The binder covers a patch of loops and short helical stretches on a bacterial MIP18 family-like domain-containing protein, where nonpolar side chains lie among charged ones and exposed backbone.

Target sequence: MDAIMKKKLQSVLERVKDPETNLAISELGLVERFRYHPAQNKLSVFLNPVRPGKVCCSIISSLLLSSTLKDLMNELHKEFPDLYLERAQ

Starting binder, which meets the target with two helices: GPQAEPERLQREWMRVGEQFMEAVRQYRDARRARSPEAPRIQERVRRLFQEHVAVGREWMAAMERWARALAN

This is the structural model for those sequences.
């Protein structure tokens, strides 16, 4: 993964903010790492583990699943329109 | 027992997750009230999320060790 790609990735992590906390993804540390797969023209996004609570999982799910993760993937697509993007687990 | 460490970490992971969610609620309330405490609460939200992640990573490592012990 070259330096230009790393710079673009860091820029995305700094500008995508979670609306509930008003913290950027880089400030929270939601993303563990990226992995570039040149043979598949693919970028994998690895998230840090977050436990879905049985009683109040909806708040954590909203932070991770509905708006913030969607915003992250949209901004990644804007920076890398030719890559296939996936959430790895 | 051999599962005691993963079970302890799972409980700690849940506990810190609950603390994180409470801090998010307090931050939201402080923002709505325009409280001067909002930045301090936001910093606690950041720290609790990072702690929640750290415990989760410990739990994953403990589960992997337990699974390896069984694979013999």
């Amino acid at each position: 993964m070259d330096a230009i790609m790393k710079k673009k990735l860091q820029s995305v992590l700094e500008r995508v903010k979670d609306p509930e906390t008003n913290l950027a993804i880089s400030e929270l540390g939601l993303v563990e790492r990226f992995r570039y797969h040149p043979a598949q023209n693919k970028l994998s996004v690895f998230l840090n583990p977050v436990r879905p609570g049985k009683v109040c999982c909806s708040i954590i799910s909203s932070l991770l699943l509905s708006s913030t993760l969607k915003d992250l993937m949209n901004e990644l697509h804007k920076e890398f329109p030719d890559l296939y993007l996936e959430r790895a687990q | 027992g051999p599962q005691a460490e993963p079970e302890r970490l799972q409980r700690e992971w849940m506990r810190v997750g609950e603390q994180f969610m409470e801090a998010v609620r307090q931050y939201r309330d402080a923002r709505r009230a325009r409280s001067p405490e909002a930045p301090r609460i936001q910093e606690r939200v950041r720290r609790l999320f990072q702690e929640h992640v750290a415990v989760g990573r410990e739990w994953m490592a403990a589960m992997e060790r337990w699974a390896r012990a069984l694979a013999n």

All structures and effects on binding described here are computed, not measured. Each variant is built on the current lead, initially the starting binder, and compared with it. Substitutions always refer to the binder.

Incorporating Arg31→Lys is predicted to reduce affinity sharply. In the first helix, Arg31 only grazes target Pro19, Glu20 and Asn22. Lysine keeps the charge and loses just the faint Asn22 contact, which hardly explains so large a drop.

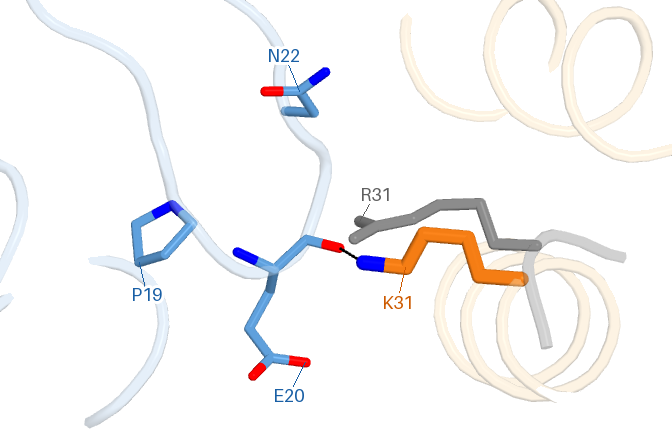
Arg31→Lys near target Pro19, Glu20 and Asn22, with the old side chain gray, the new one orange and target residues blue. In every panel, a dashed line is a polar contact in that particular model; the discussion ignores those that don't recur across predictions.

With Gln42→Trp in place, the binder is expected to fall far behind the current lead. From the second helix, Gln42 hydrogen-bonds to the backbone of target Thr21 and Asn22 and rests against Leu23. The tryptophan variant cannot be placed reliably, perhaps because a bulky ring fits this polar loop edge poorly.

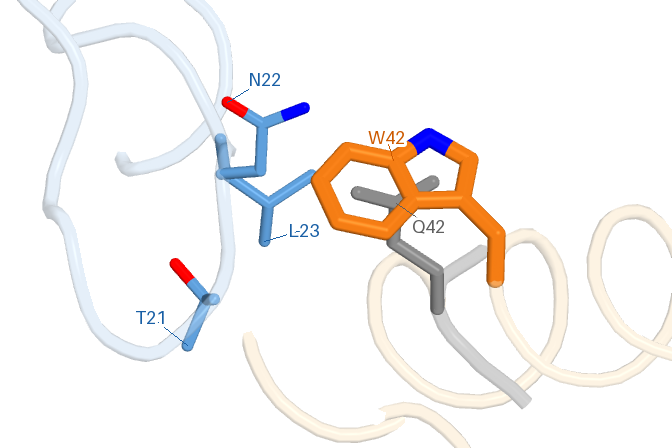
Gln42→Trp beside target Thr21, Asn22 and Leu23.

The variant combining Gln10→Leu, Trp13→Phe and Phe49→Tyr has much lower predicted affinity. In the lead, Gln10 brushes target Arg51, Trp13 covers target Pro49, Val50 and Arg51, and Phe49 nestles among target Leu28, Leu30 and Val50. No dependable binding geometry emerges. A smaller ring at 13 or a hydroxyl in nonpolar surroundings at 49 could each be costly.

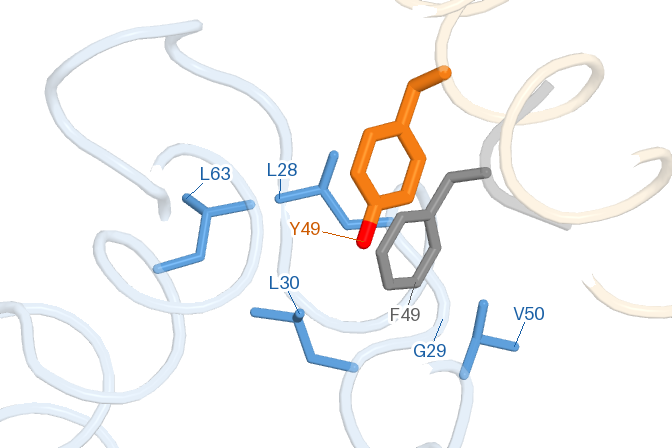
Phe49→Tyr among target Leu28, Gly29, Leu30, Val50 and Leu63.

Introducing Gln10→Ser, Gln42→Lys and Gly56→Glu greatly weakens modelled binding. The placement is again uncertain, so the new contacts cannot be read. Lysine may not reproduce the backbone bonds of Gln42, and glutamate adds bulk and charge where Gly56 skims target Pro49.

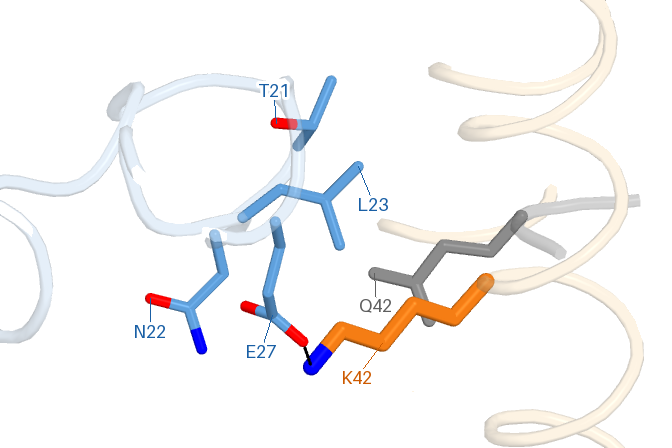
Gln42→Lys near target Thr21, Asn22, Leu23 and Glu27.

With Phe20→Gly, Gln42→Arg and Met60→Phe, the binder is predicted to underperform the lead badly. Arg42 keeps the glutamine's contacts, and Phe60 lies on target Pro49 as methionine did, but binder Phe49 loses target Leu30 and Val50. Position 20 has no lasting target contact either way, though glycine there could destabilize the first helix.

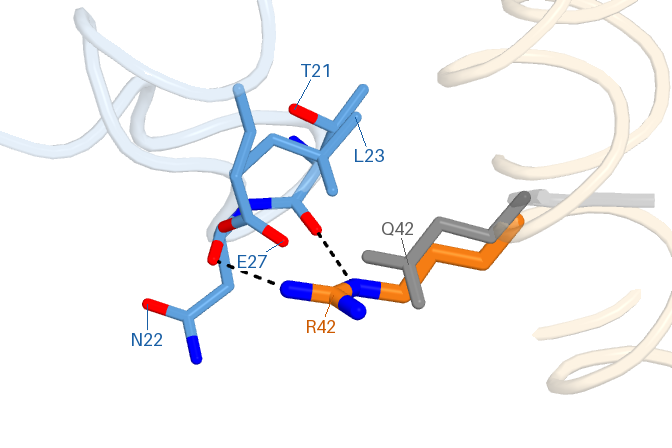
Gln42→Arg near target Thr21, Asn22, Leu23 and Glu27.

For the Val53→Asn variant, computed affinity is far lower. Valine, in the second helix, sits against target Asn48, whereas asparagine meets Val50 and the binder shifts. Binder Phe49 and His52 gain target Pro52, but Trp13 leaves target Pro49 and Arg51, and Met21 leaves target Ile60. The nonpolar valine may help seat the helix.

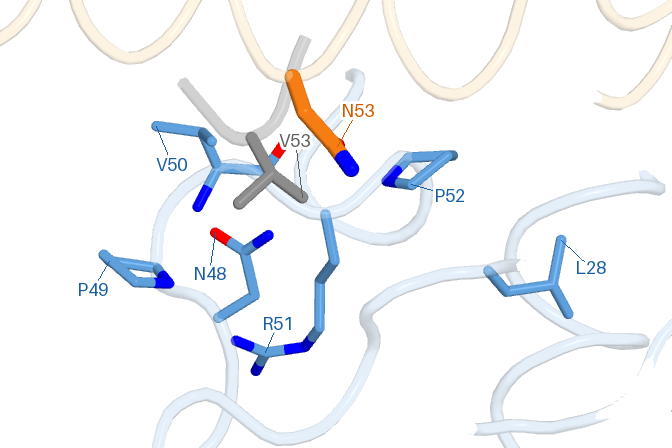
Val53→Asn with target Leu28, Asn48, Pro49, Val50, Arg51 and Pro52.

Incorporating Gly56→Arg is expected to cut affinity steeply. Glycine lies close to target Pro49, and with arginine the complex has no trustworthy arrangement. As with the earlier glutamate, there may be too little room for a long side chain.

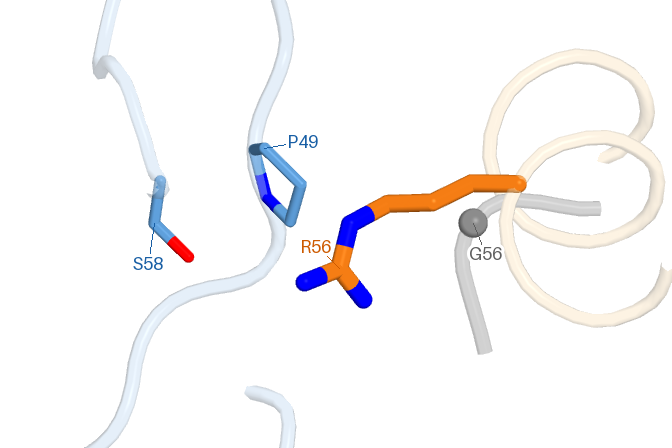
Gly56→Arg near target Pro49 and Ser58.

With Gln10→Asp in place, the binder appears to outbind the current lead in the prediction. Glutamine's glancing contact with target Arg51 becomes a salt bridge, so charge pairing at this end of the first helix probably supplies the gain. This variant becomes the lead.

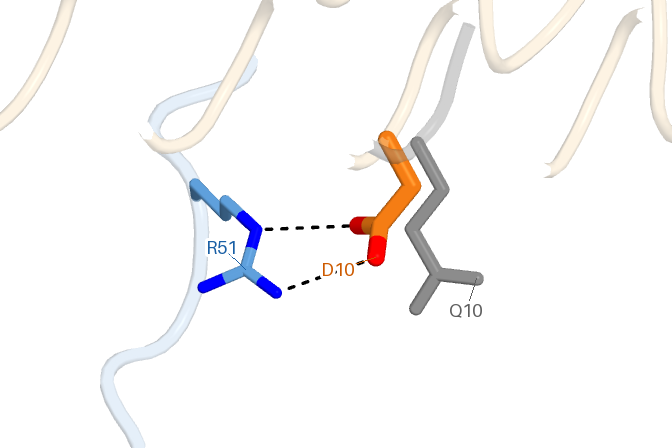
Gln10→Asp beside target Arg51.

The variant with Asp10→Ser, Val53→Glu and Arg57→Gln shows much lower modelled affinity. Serine gives up the bridge to target Arg51. Glutamine loses Arg57's salt bridge to target Glu32, hydrogen bond to Asn48 and contact with Pro49. Glu53 leaves target Asn48 to pair with Lys54, and the shifted binder pulls Trp13 off target Pro49 and Val50. The new charge pair apparently cannot offset these losses.

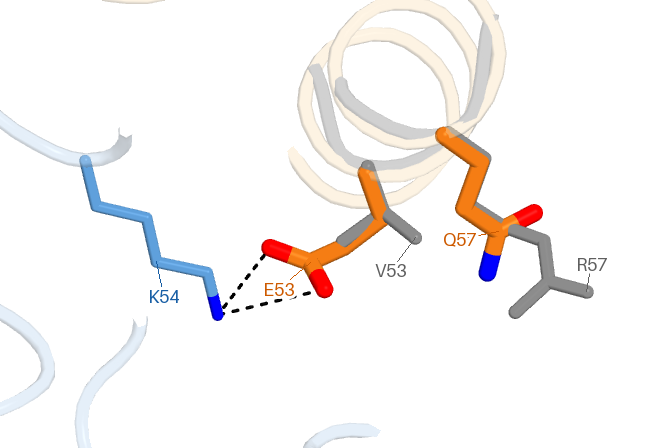
Arg57→Gln and Val53→Glu with target Lys54, the old binder laid onto the new pose.

Making Val53→Asn in the Asp10 lead is predicted to lower affinity greatly. Asparagine now stays against target Asn48 and hydrogen-bonds to the Gly29 backbone. However, binder Phe49 loses target Val50, and His52 loses its packing and backbone bond with target Arg51. In both backgrounds, this polar side chain seems to unsettle neighboring contacts.

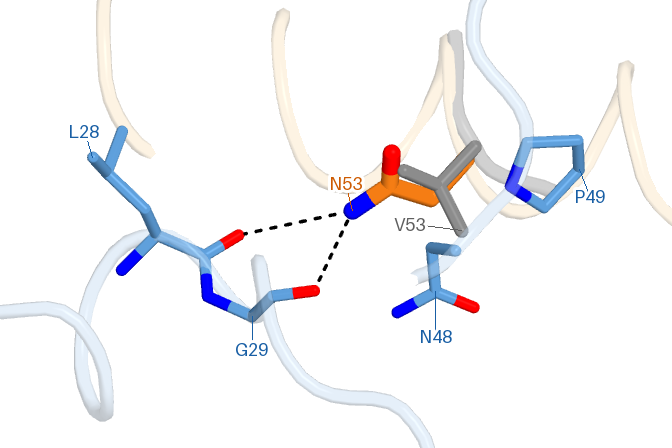
Val53→Asn with target Leu28, Gly29, Asn48 and Pro49.

With Asp10→Glu, Gln50→Thr and Val53→Ile, the binder is expected to underperform the lead. Glu10 still bridges to target Arg51, and Ile53 still touches target Asn48. The shorter Thr50 loses glutamine's hydrogen bond to the target Glu27 backbone, a plausible cause, although it is not tested alone.

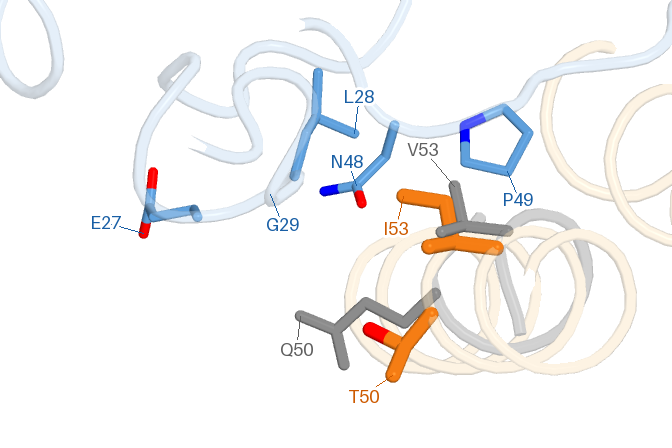
Val53→Ile and Gln50→Thr near target Glu27, Leu28, Gly29, Asn48 and Pro49.

For the variant carrying Asp10→Glu, Arg31→Tyr and Arg46→Ile, predicted affinity is far lower. The bridge to target Arg51 persists, while Tyr31 grazes only target Asn22. Ile46 retains target Leu23 but loses arginine's packing and salt bridge with Glu27. Binder Gln42 and Gln50 also lose their backbone bonds to target Asn22 and Glu27, suggesting that this whole polar cluster loosens.

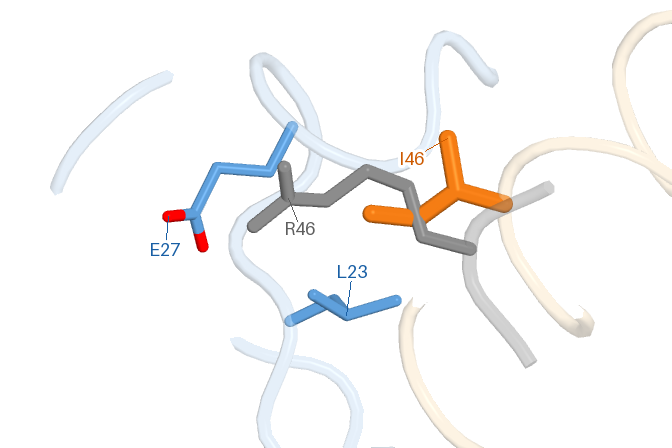
Arg46→Ile beside target Leu23 and Glu27.

Incorporating Met21→Asp, Arg57→Lys and Met60→Ile is predicted to boost affinity. Met21 lay against target Ile60 and Ser61. Aspartate instead contacts Ser58 and Ile59 and hydrogen-bonds to the backbone of Ile59 and Ile60, plausibly capping the start of a target helix, where free amide groups welcome a carboxylate. Nearby, binder Phe20, Val24 and Phe49 gain target Leu63, Ile59 and Ile60, respectively. Lys57 keeps target Asn48 and Pro49 without the Glu32 bridge, and binder Ile60 stays on Pro49. Their separate contributions are unknown, and all three substitutions pass into the new lead.

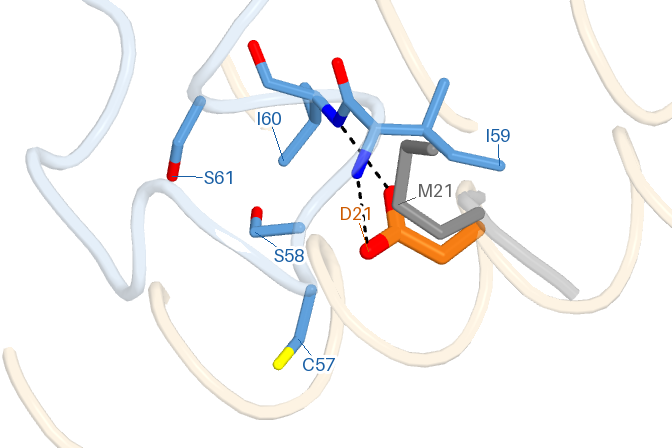
Met21→Asp beside target Cys57, Ser58, Ile59, Ile60 and Ser61.

With Asp21→Tyr, Tyr27→Val and Arg31→Gln in place, modelled binding falls well short of the lead. Tyr21 trades aspartate's backbone bonds for one to target Arg51 and contacts with Gly53 and Ser61. Binder Phe20 and Val24 come away from the target's Ile59, Ile60 and Leu63 patch. Val27 keeps target Thr21 but loses Asn22, while Gln31 bonds to the Thr21 backbone. The lost cap and nonpolar packing may outweigh the new bonds.

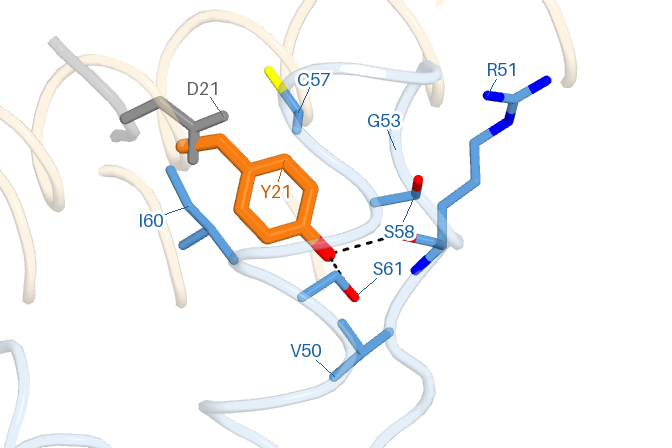
Asp21→Tyr with target Val50, Arg51, Gly53, Cys57, Ser58, Ile60 and Ser61.

The Arg28→Phe variant has computed affinity similar to the lead's. Arginine's salt bridge to target Glu20 disappears, and phenylalanine finds no lasting partner. The bridge therefore seems to add little, perhaps because water competes for it. The lead keeps Arg28.

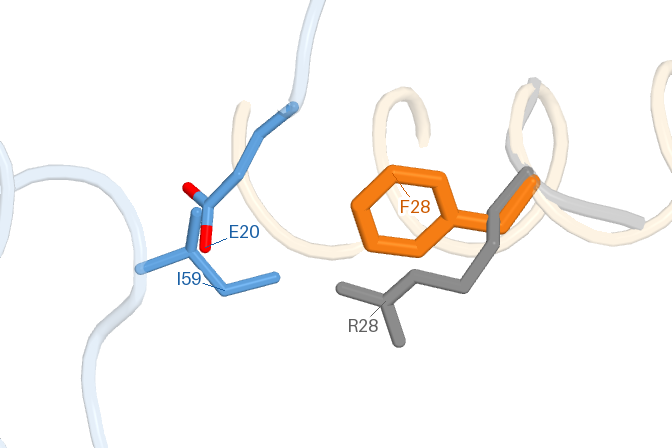
Arg28→Phe near target Glu20 and Ile59.

Introducing Arg28→Gln, Lys57→Tyr and Ile60→Met is expected to leave affinity about unchanged. Gln28 swaps the salt bridge with target Glu20 for a backbone hydrogen bond. Tyr57 keeps target Asn48 and Pro49 and adds a hydrogen bond to Glu32, while Met60 stays on Pro49. Elsewhere, binder Asp21 gains a bond to target Ser58, but Phe20 loses target Leu63 and Gln50 its bond to target Glu27. Gains and losses may cancel, and the lead stays.

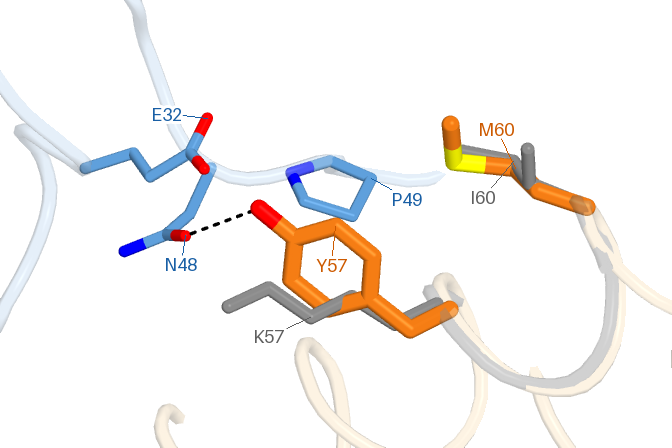
Lys57→Tyr and Ile60→Met near target Glu32, Asn48 and Pro49.

The best design overall carries Gln10→Asp, Met21→Asp, Arg57→Lys and Met60→Ile. It is predicted to bind far better than the starting binder, with a confidently modelled interface.

Final sequence: GPQAEPERLDREWMRVGEQFDEAVRQYRDARRARSPEAPRIQERVRRLFQEHVAVGKEWIAAMERWARALAN

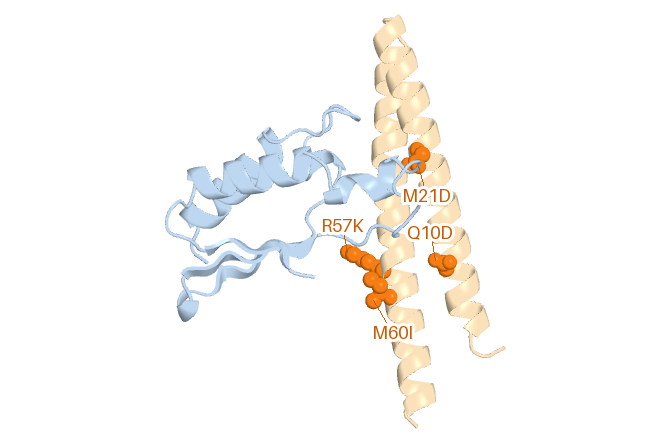
The final complex, with the target pale blue, the binder pale orange and side chains that differ from the start as orange spheres.

The predictions favor a nonpolar center with well-placed polar anchors. Binder Trp13 and Phe49 supply aromatic packing around target Val50, and Phe20 and Val24 cover the patch of target Ile59, Ile60 and Leu63. An aspartate at binder position 10, facing target Arg51, is the best-supported gain. Another at 21 suits the backbone of target Ile59 and Ile60, though that evidence comes from combined substitutions. Binder Gln42, Arg46 and Gln50 are worth keeping along the target stretch from Thr21 to Glu27, as is Arg31, for reasons the contacts leave unclear.

Binder position 28 appears tolerant. Position 57 accommodates long side chains that hydrogen-bond to target Asn48, and position 60 takes methionine or isoleucine against target Pro49. The predictions disfavor a bulky ring at binder position 42, a polar replacement for Val53, a long side chain in place of Gly56, and new polar contacts that come at the expense of the central packing.